Scientist: The surface this nanobody covers is a helical stretch and a neighbouring strand on a bacterial ABM domain-containing protein.

The target is: MVVLVAHAHIKPESLPAYLELATAMLAPSQAEEPCITYEFFQHPTDPNHIVFVEEWTTRAGLQDHFEMPHFKEFVKATAALVESSNIRIYEVAGHEDL

The starting nanobody is: QVQLQESGGGLVQAGGSLRLSCTTSGLISNIYTMSWFRQAPGEEREFVGAISLLSGKPDYADSVKGRFTISRDNAKNTFYLQMNSLKTEDTAVYYCAASRLVGAKYEEEYDYWGQGTQVTVSS

Folding the sequences together gives this model.
């Protein structure tokens, strides 16, 4: 299992357009077989700070996601809307629910 | 801003090998594709190959497939083009380029460009 955390800092004037595009990513990404969780959140005191939290069954499944048309279209549509971003992938040995 | 600097160009005999380097500096957090392009005199700039910074998956133009290999060294912020079995038709100025897009392949999809390095393949 892998966990992906992505931070994006959105240009202030572009936030409404970005949120619409990010919302449109949810359904097609959640429909991918290796997808366990696909969600994004807005920082409570910095509305231009968006965080994606994703869980994928395998690293290969996450790499397949990066090749999907909806992912490539999202990156293309948002490239000019984002000031900066980063992605961190965690390869996890296990998890438990409390 | 990202800045790109190519090096390693020169004169080589046909059948020989050459390795180009592209050093990146500045903020690279939004860059998802790194690429090599080339331009021969009087011709359009053409795609040579690219690598995804997300998946590590390479893509090559048909004319160089099997002869050229793209790689990177994250510790040195360096991106390489290994050119083997060189032909006179490989003679060109080679450019390193960086894109905010995934799978960028066309010249207009690249946001940052190096100044170019000359490769000359003699018969």
């Amino acid at each position: 299992m892998v966990v992906l955390v992505a931070h994006a800092h959105i240009k202030p004037e572009s936030l409404p357009a970005y949120l619409e595009l990010a919302t449109a990513m949810l359904a097609p990404s959640q429909a991918e077989e290796p997808c366990i969780t696909y969600e994004f959140f807005q920082h409570p005191t910095d509305p231009n700070h968006i965080v994606f939290v994703e869980e994928w069954t395998t690293r290969a499944g996450l790499q397949d996601h990066f090749e999907m048309p909806h992912f490539k279209e999202f990156v293309k549509a948002t490239a000019a809307l984002v000031e900066s971003s980063n992605i961190r992938i965690y390869e996890v040995a296990g998890h438990e629910d409390l | 801003q990202v800045q790109l600097q190519e090096s390693g160009g020169g004169l080589v005999q046909a059948g020989g090998s050459l390795r180009l380097s592209c050093t990146t500096s500045g903020l690279i957090s939004n860059i998802y594709t790194m690429s090599w392009f080339r331009q021969a005199p009087g011709e359009e700039r053409e795609f040579v190959g690219a690598i995804s910074l997300l998946s590590g998956k390479p893509d090559y133009a048909d004319s160089v497939k099997g002869r050229f290999t793209i790689s990177r060294d994250n510790a040195k912020n360096t991106f390489y083009l290994q050119m083997n079995s060189l032909k006179t038709e490989d003679t060109a100025v080679y450019y390193c380029a960086a894109s905010r897009l995934v799978g960028a392949k066309y010249e207009e999809e690249y946001d940052y460009w190096g100044q170019g390095t000359q490769v000359t393949v003699s018969s």

How do they meet?

Colleague: All structures and outcomes here come from computation, not from experimental measurement. Numbering runs sequentially along each chain, with no antibody scheme. The binder's CDR1 loop reaches the target's strand at Ser85 and a helix at Val75. CDR2 meets the target's Gln63, Phe66 and Phe71, while CDR3 lies against its Lys72, Val75 and Lys76. Each round mutates the parent, the best design so far, and is compared with it.

Scientist: What does L101I, in CDR3, do?

Colleague: Predicted binding is weaker. The binder's Leu101 rests against the target's Lys76, whose long hydrocarbon stem offers a nonpolar surface. With isoleucine, the complex cannot be placed reliably. Isoleucine is just as large but branches closer to the backbone, so shape probably matters here.

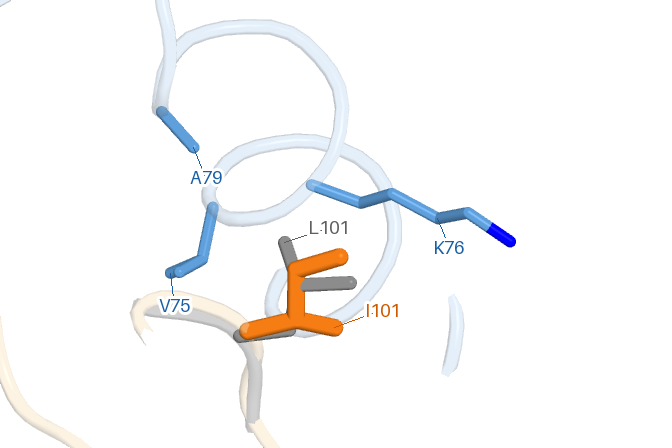
L101I near the target's Val75, Lys76 and Ala79, with the old side chain gray, the new one orange and target residues blue. Throughout, dashed lines are the polar contacts of just the one model drawn; the text counts only contacts that most of the models share.

Scientist: And S29N with Y32V, both in CDR1?

Colleague: Predicted affinity is far lower. The binder's Ser29 hydrogen bonds to the backbone of the target's Ser85, while Tyr32 bonds to that same serine and leans on the target's Val75. The variant has no dependable arrangement. Valine lacks tyrosine's reach and hydroxyl, and asparagine is bulkier than serine, so either could be responsible.

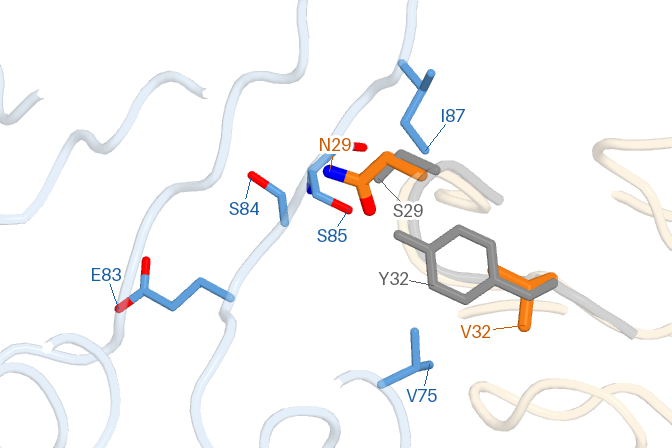
S29N and Y32V laid onto the parent's pose, near the target's Val75 and Ser85.

Scientist: What about S29G and Y32N at those same positions?

Colleague: That pair gives weaker predicted binding, and its placement is uncertain. Glycine removes the binder's serine hydroxyl, and asparagine replaces the ring that covers the target's Val75. Both CDR1 links to the target's Ser85 may suffer, but the two effects cannot be separated here.

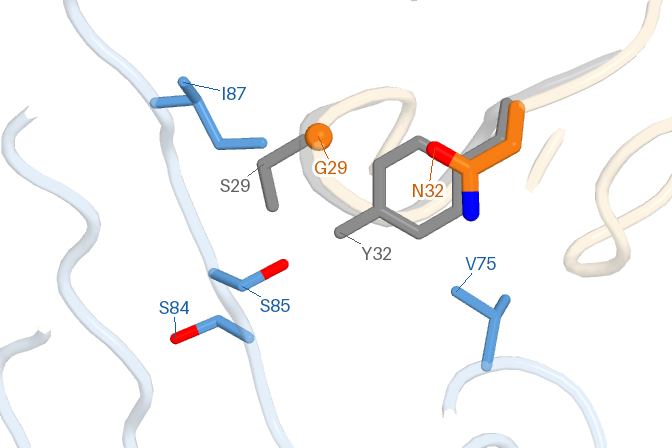
S29G and Y32N beside the target's Val75, Ser85 and Ile87.

Scientist: How does N30S fare, also in CDR1?

Colleague: Predicted affinity is essentially unchanged. The binder's Asn30 only grazes the target from Val82 to Ser85, whereas serine hydrogen bonds to Ser85, including its backbone. Such bonds may simply replace bonds to water, giving little net gain. The parent keeps asparagine.

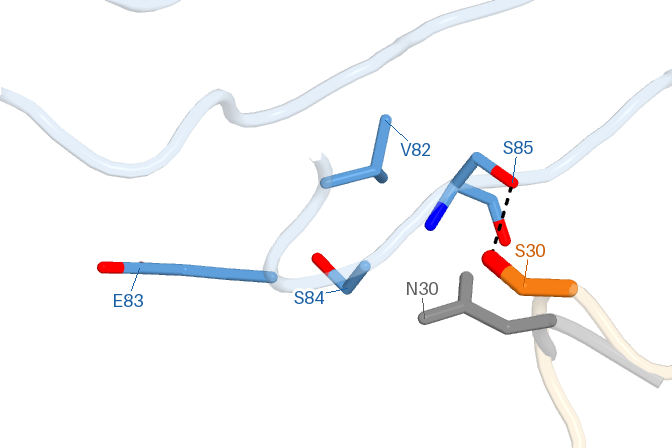
N30S beside the target's Val82, Glu83, Ser84 and Ser85.

Scientist: What happens with Y32D in CDR1 and L54V in CDR2?

Colleague: Predicted binding becomes much weaker. In the parent, Tyr32 covers the target's Val75 and Leu54 nestles against its Phe66 and Phe71. The variant's position is unresolved. Aspartate would bring charge to a nonpolar contact, and valine may fall short of the rings, though neither is tested alone here.

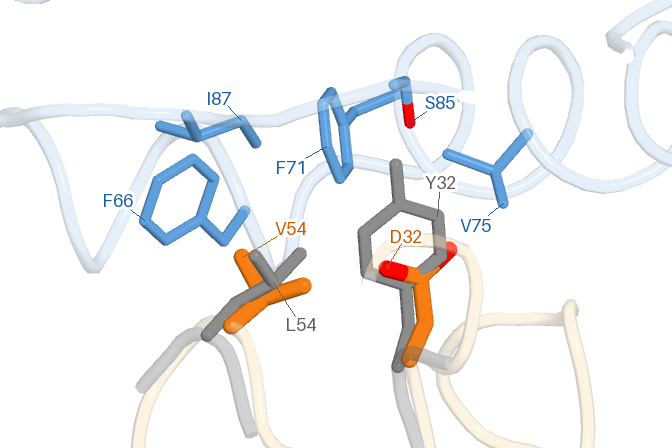
Y32D and L54V laid onto the parent's pose, near the target's Phe66, Phe71 and Val75.

Scientist: And N30D, back in CDR1?

Colleague: The predicted affinity is lower, with no clear binding geometry. Aspartate resembles the binder's lightly engaged Asn30 in shape but carries a negative charge. Since neutral serine is tolerated, repulsion from the target's nearby Glu83 is a plausible cause.

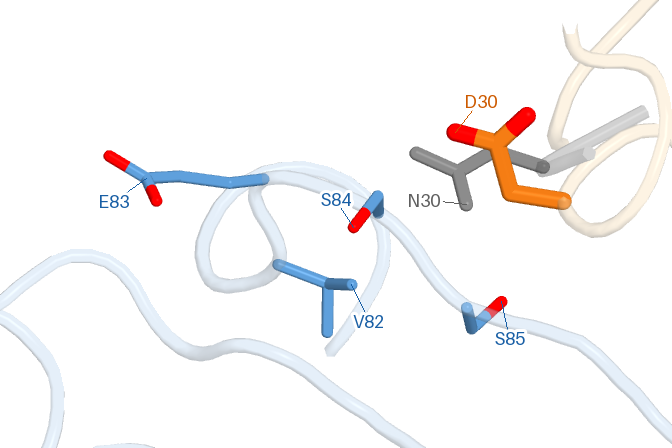
N30D near the target's Glu83, Ser84 and Ser85.

Scientist: What does L101V do in CDR3?

Colleague: It makes predicted binding far weaker, and no trustworthy pose emerges. Valine branches early, like isoleucine, and is also a carbon smaller. Together, the two rounds suggest that the binder needs leucine's shape and reach to lie along the target's Lys76.

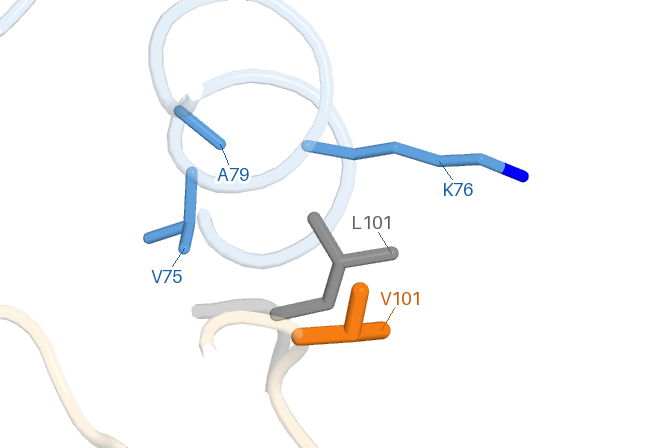
L101V near the target's Val75, Lys76 and Ala79.

Scientist: And its neighbour, with R100S?

Colleague: Predicted affinity is much lower. The binder's Arg100 only brushes the target's Val75 and Ala79, yet with serine the complex has no reliable placement. Those faint contacts don't explain so large a loss. An effect on the shape of CDR3 is one possibility.

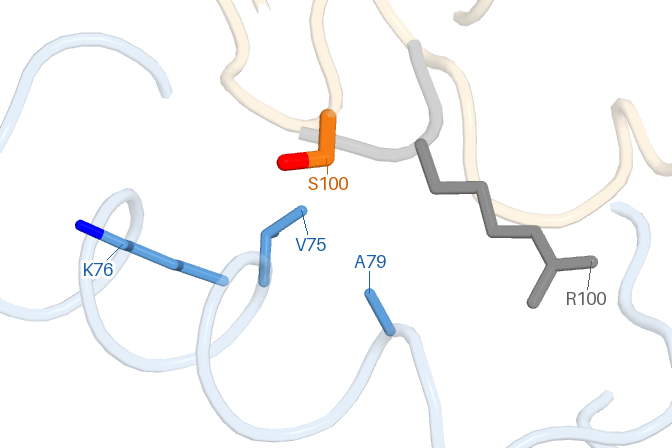
R100S near the target's Val75, Lys76 and Ala79.

Scientist: How about L54G in CDR2?

Colleague: Predicted binding is far weaker. Glycine removes the whole side chain that the binder sets against the target's Phe66 and Phe71, and the pose becomes uncertain. This single mutation suggests that covering those rings is an important hydrophobic contribution, although glycine may also loosen the loop.

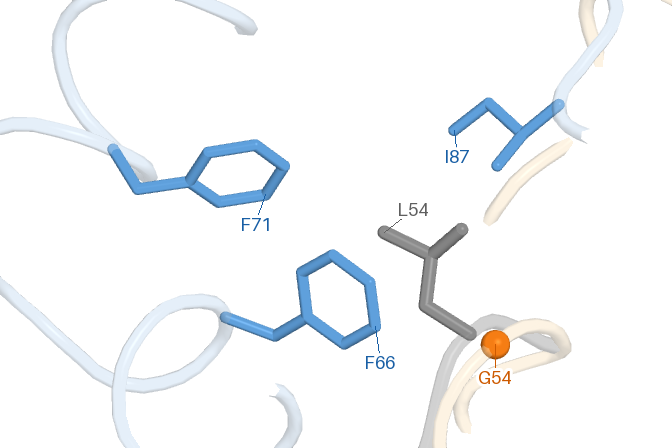
L54G laid onto the parent's pose, near the target's Phe66, Phe71 and Ile87.

Scientist: What if N30S is combined with R100T?

Colleague: The result is much lower predicted affinity, without a dependable pose. Both original binder residues touch the target only lightly, Asn30 near the strand and Arg100 near Ala79. N30S alone makes little difference, so suspicion falls on threonine or on the combination, but the contacts offer no mechanism.

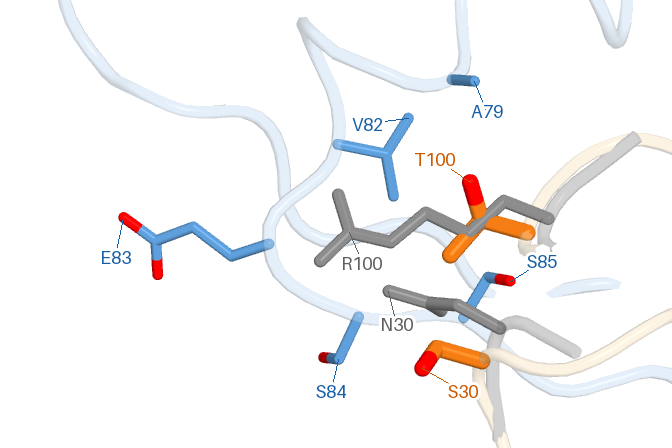
N30S and R100T laid onto the parent's pose, near the target's Ala79, Glu83 and Ser85.

Scientist: What about G56R in CDR2 with Y106P in CDR3?

Colleague: Predicted binding is stronger, and this variant becomes the parent. Neither original residue has a steady target contact, and the binder's Pro106 has none either. Its new Arg56 sits near the target's Arg59, a pairing of like charges that would normally be unfavorable. The contacts therefore don't explain the gain. Either mutation might stiffen its loop, but neither can be credited individually.

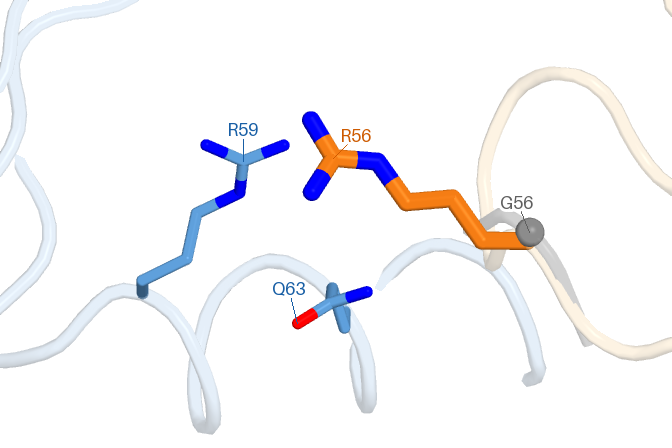
G56R near the target's Arg59 and Gln63.

Scientist: What does Y32N do by itself in this parent?

Colleague: Predicted affinity is lower. The binder's Tyr32 covers the target's Val75 and hydrogen bonds to its Ser85, whereas asparagine loses that bond and only skims the valine. The binder's Asn30 gains a hydrogen bond to the backbone of the target's Glu83, but apparently that does not compensate. The tyrosine's large ring seems to matter, and it stays.

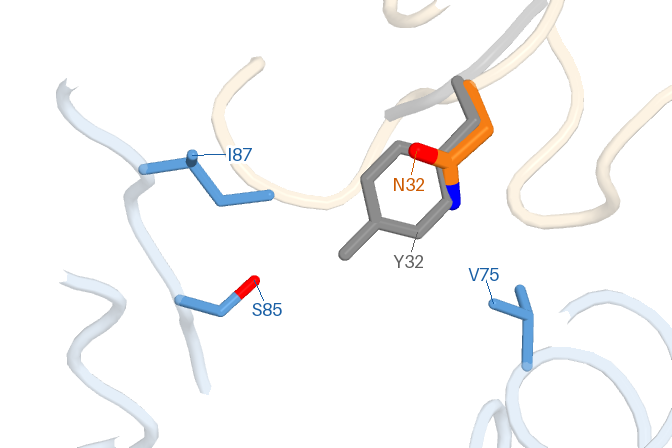
Y32N near the target's Val75, Ser85 and Ile87.

Scientist: And S55D in CDR2 with L101G in CDR3?

Colleague: Together they leave predicted binding much weaker and the arrangement unresolved. The parent's Ser55 bonds through its backbone to the target's Gln63 and also hydrogen bonds to its Glu67. Aspartate would put a negative charge beside that glutamate, while glycine removes the leucine lying along the target's Lys76. Either could account for the loss.

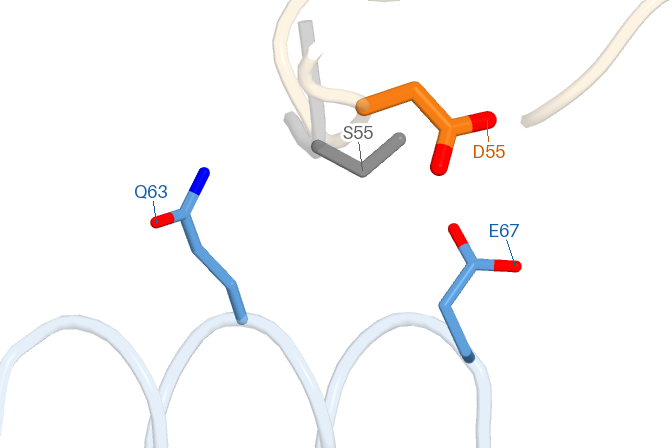
S55D laid onto the parent's pose, near the target's Gln63 and Glu67.

Scientist: How does S52N fare in CDR2?

Colleague: Predicted affinity is higher, so the mutation is carried forward. The binder's Ser52 has no steady target contact, but asparagine hydrogen bonds to the target's Glu67 and to the backbone of its Phe66. The longer side chain probably bridges a gap that serine cannot, and its amide can donate to both partners. The binder's Leu54 also gains contact with the target's Ile87, suggesting a snugger fit for the loop.

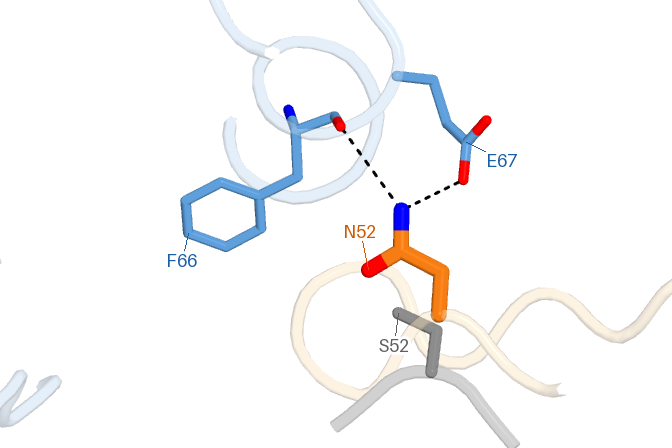
S52N beside the target's Phe66 and Glu67.

Scientist: What about N30Q in CDR1 and S55W in CDR2?

Colleague: Predicted binding is far weaker, with no credible placement. The parent's Asn30 just skirts the target's Glu83 and Ser85, while Ser55 fits against its Glu67 and hydrogen bonds to both Glu67 and Gln63. Tryptophan removes the hydroxyl and could crowd that polar patch, but the longer glutamine may contribute too.

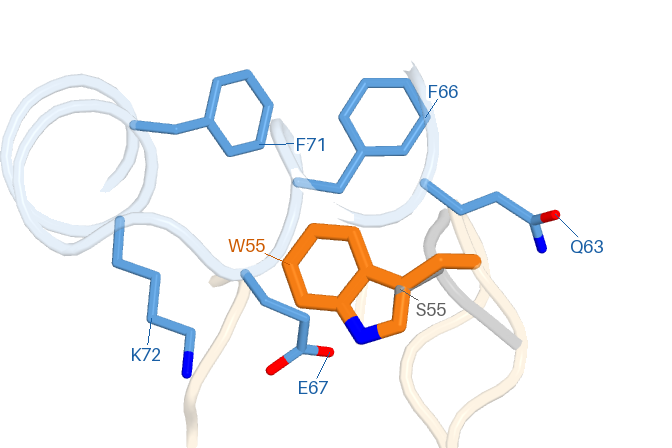
S55W laid onto the parent's pose, near the target's Gln63, Phe66 and Glu67.

Scientist: And I28T in CDR1 with R100N in CDR3?

Colleague: This pair gives higher predicted affinity and becomes the parent. Neither isoleucine nor threonine at binder position 28 contacts the target steadily, and Asn100 brushes the target's Val75 and Ala79 much as arginine does. The contacts leave the gain unexplained, and neither mutation is isolated. Arginine is evidently dispensable in this setting, so the losses with serine and threonine cannot simply be put down to needing its charge or length.

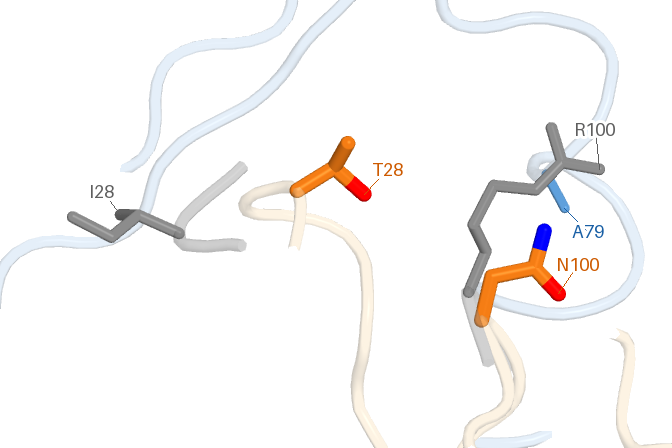
I28T and R100N, with the target's Ala79.

Scientist: What happens with S29G in CDR1 and L54F in CDR2?

Colleague: Predicted affinity is far lower, and the pose is in doubt. The parent's Ser29 bonds to the backbone of the target's Ser85, and Leu54 fits among its Phe66, Phe71 and Ile87. Phenylalanine is hydrophobic but may be too bulky there, while glycine gives up the hydroxyl. Their shares of the loss are unknown.

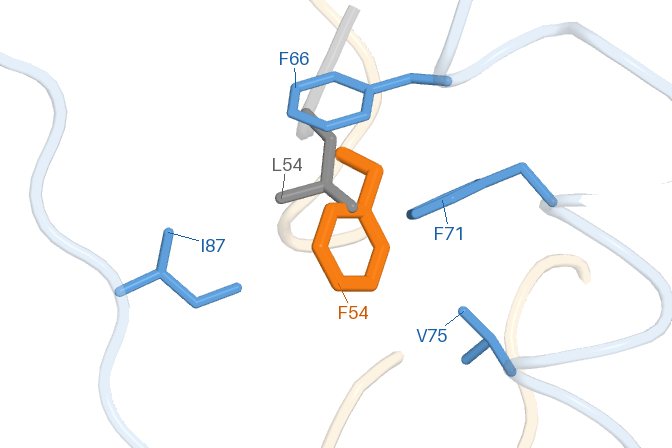
L54F among the target's Phe66, Phe71, Val75 and Ile87.

Scientist: Which design comes out best overall?

Colleague: The one carrying I28T, S52N, G56R, R100N and Y106P. Its predicted binding is much stronger than the starting nanobody's, though confidence in the modelled interface is only moderate.

Its sequence is: QVQLQESGGGLVQAGGSLRLSCTTSGLTSNIYTMSWFRQAPGEEREFVGAINLLSRKPDYADSVKGRFTISRDNAKNTFYLQMNSLKTEDTAVYYCAASNLVGAKPEEEYDYWGQGTQVTVSS

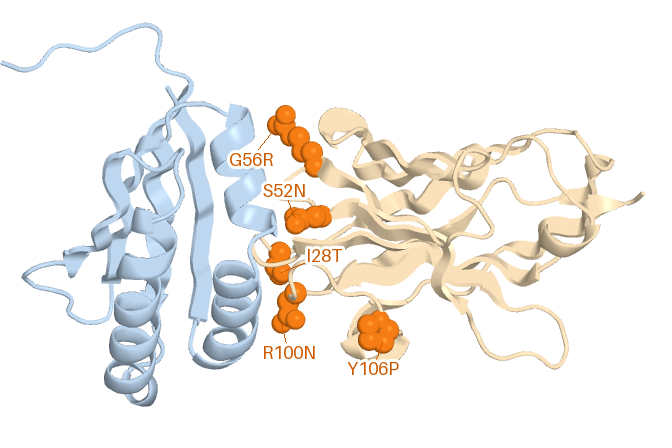
The final complex, with the target pale blue, the binder pale orange and side chains that differ from the start as orange spheres.

Scientist: So what does this target want from a binder?

Colleague: The predictions favor nonpolar side chains of the right shape over its helical face. The binder's Leu54 covers the target's Phe66, Phe71 and Ile87, and Leu101 lies along its Lys76. The binder's Tyr32 covers the target's Val75, though its hydrogen bond to Ser85 is absent from the final model. The binder's Val102, never varied, meets the target's Phe71, Lys72 and Val75.

Around these, the predictions favor compact, neutral hydrogen bonders. The binder's Asn52 and Ser55 engage the target's Glu67 and its neighbours, with the binder's Lys57 also resting against that glutamate. The binder's Ser29 holds the backbone of the target's Ser85, although it is only ever changed alongside another residue.

They disfavor shrinking the binder's Tyr32 or Leu54, early branching at position 101, serine at 100 and negative charge at 30. On the less certain evidence of paired mutations, they also argue against acidic or bulky residues at 55 and an aromatic ring at 54.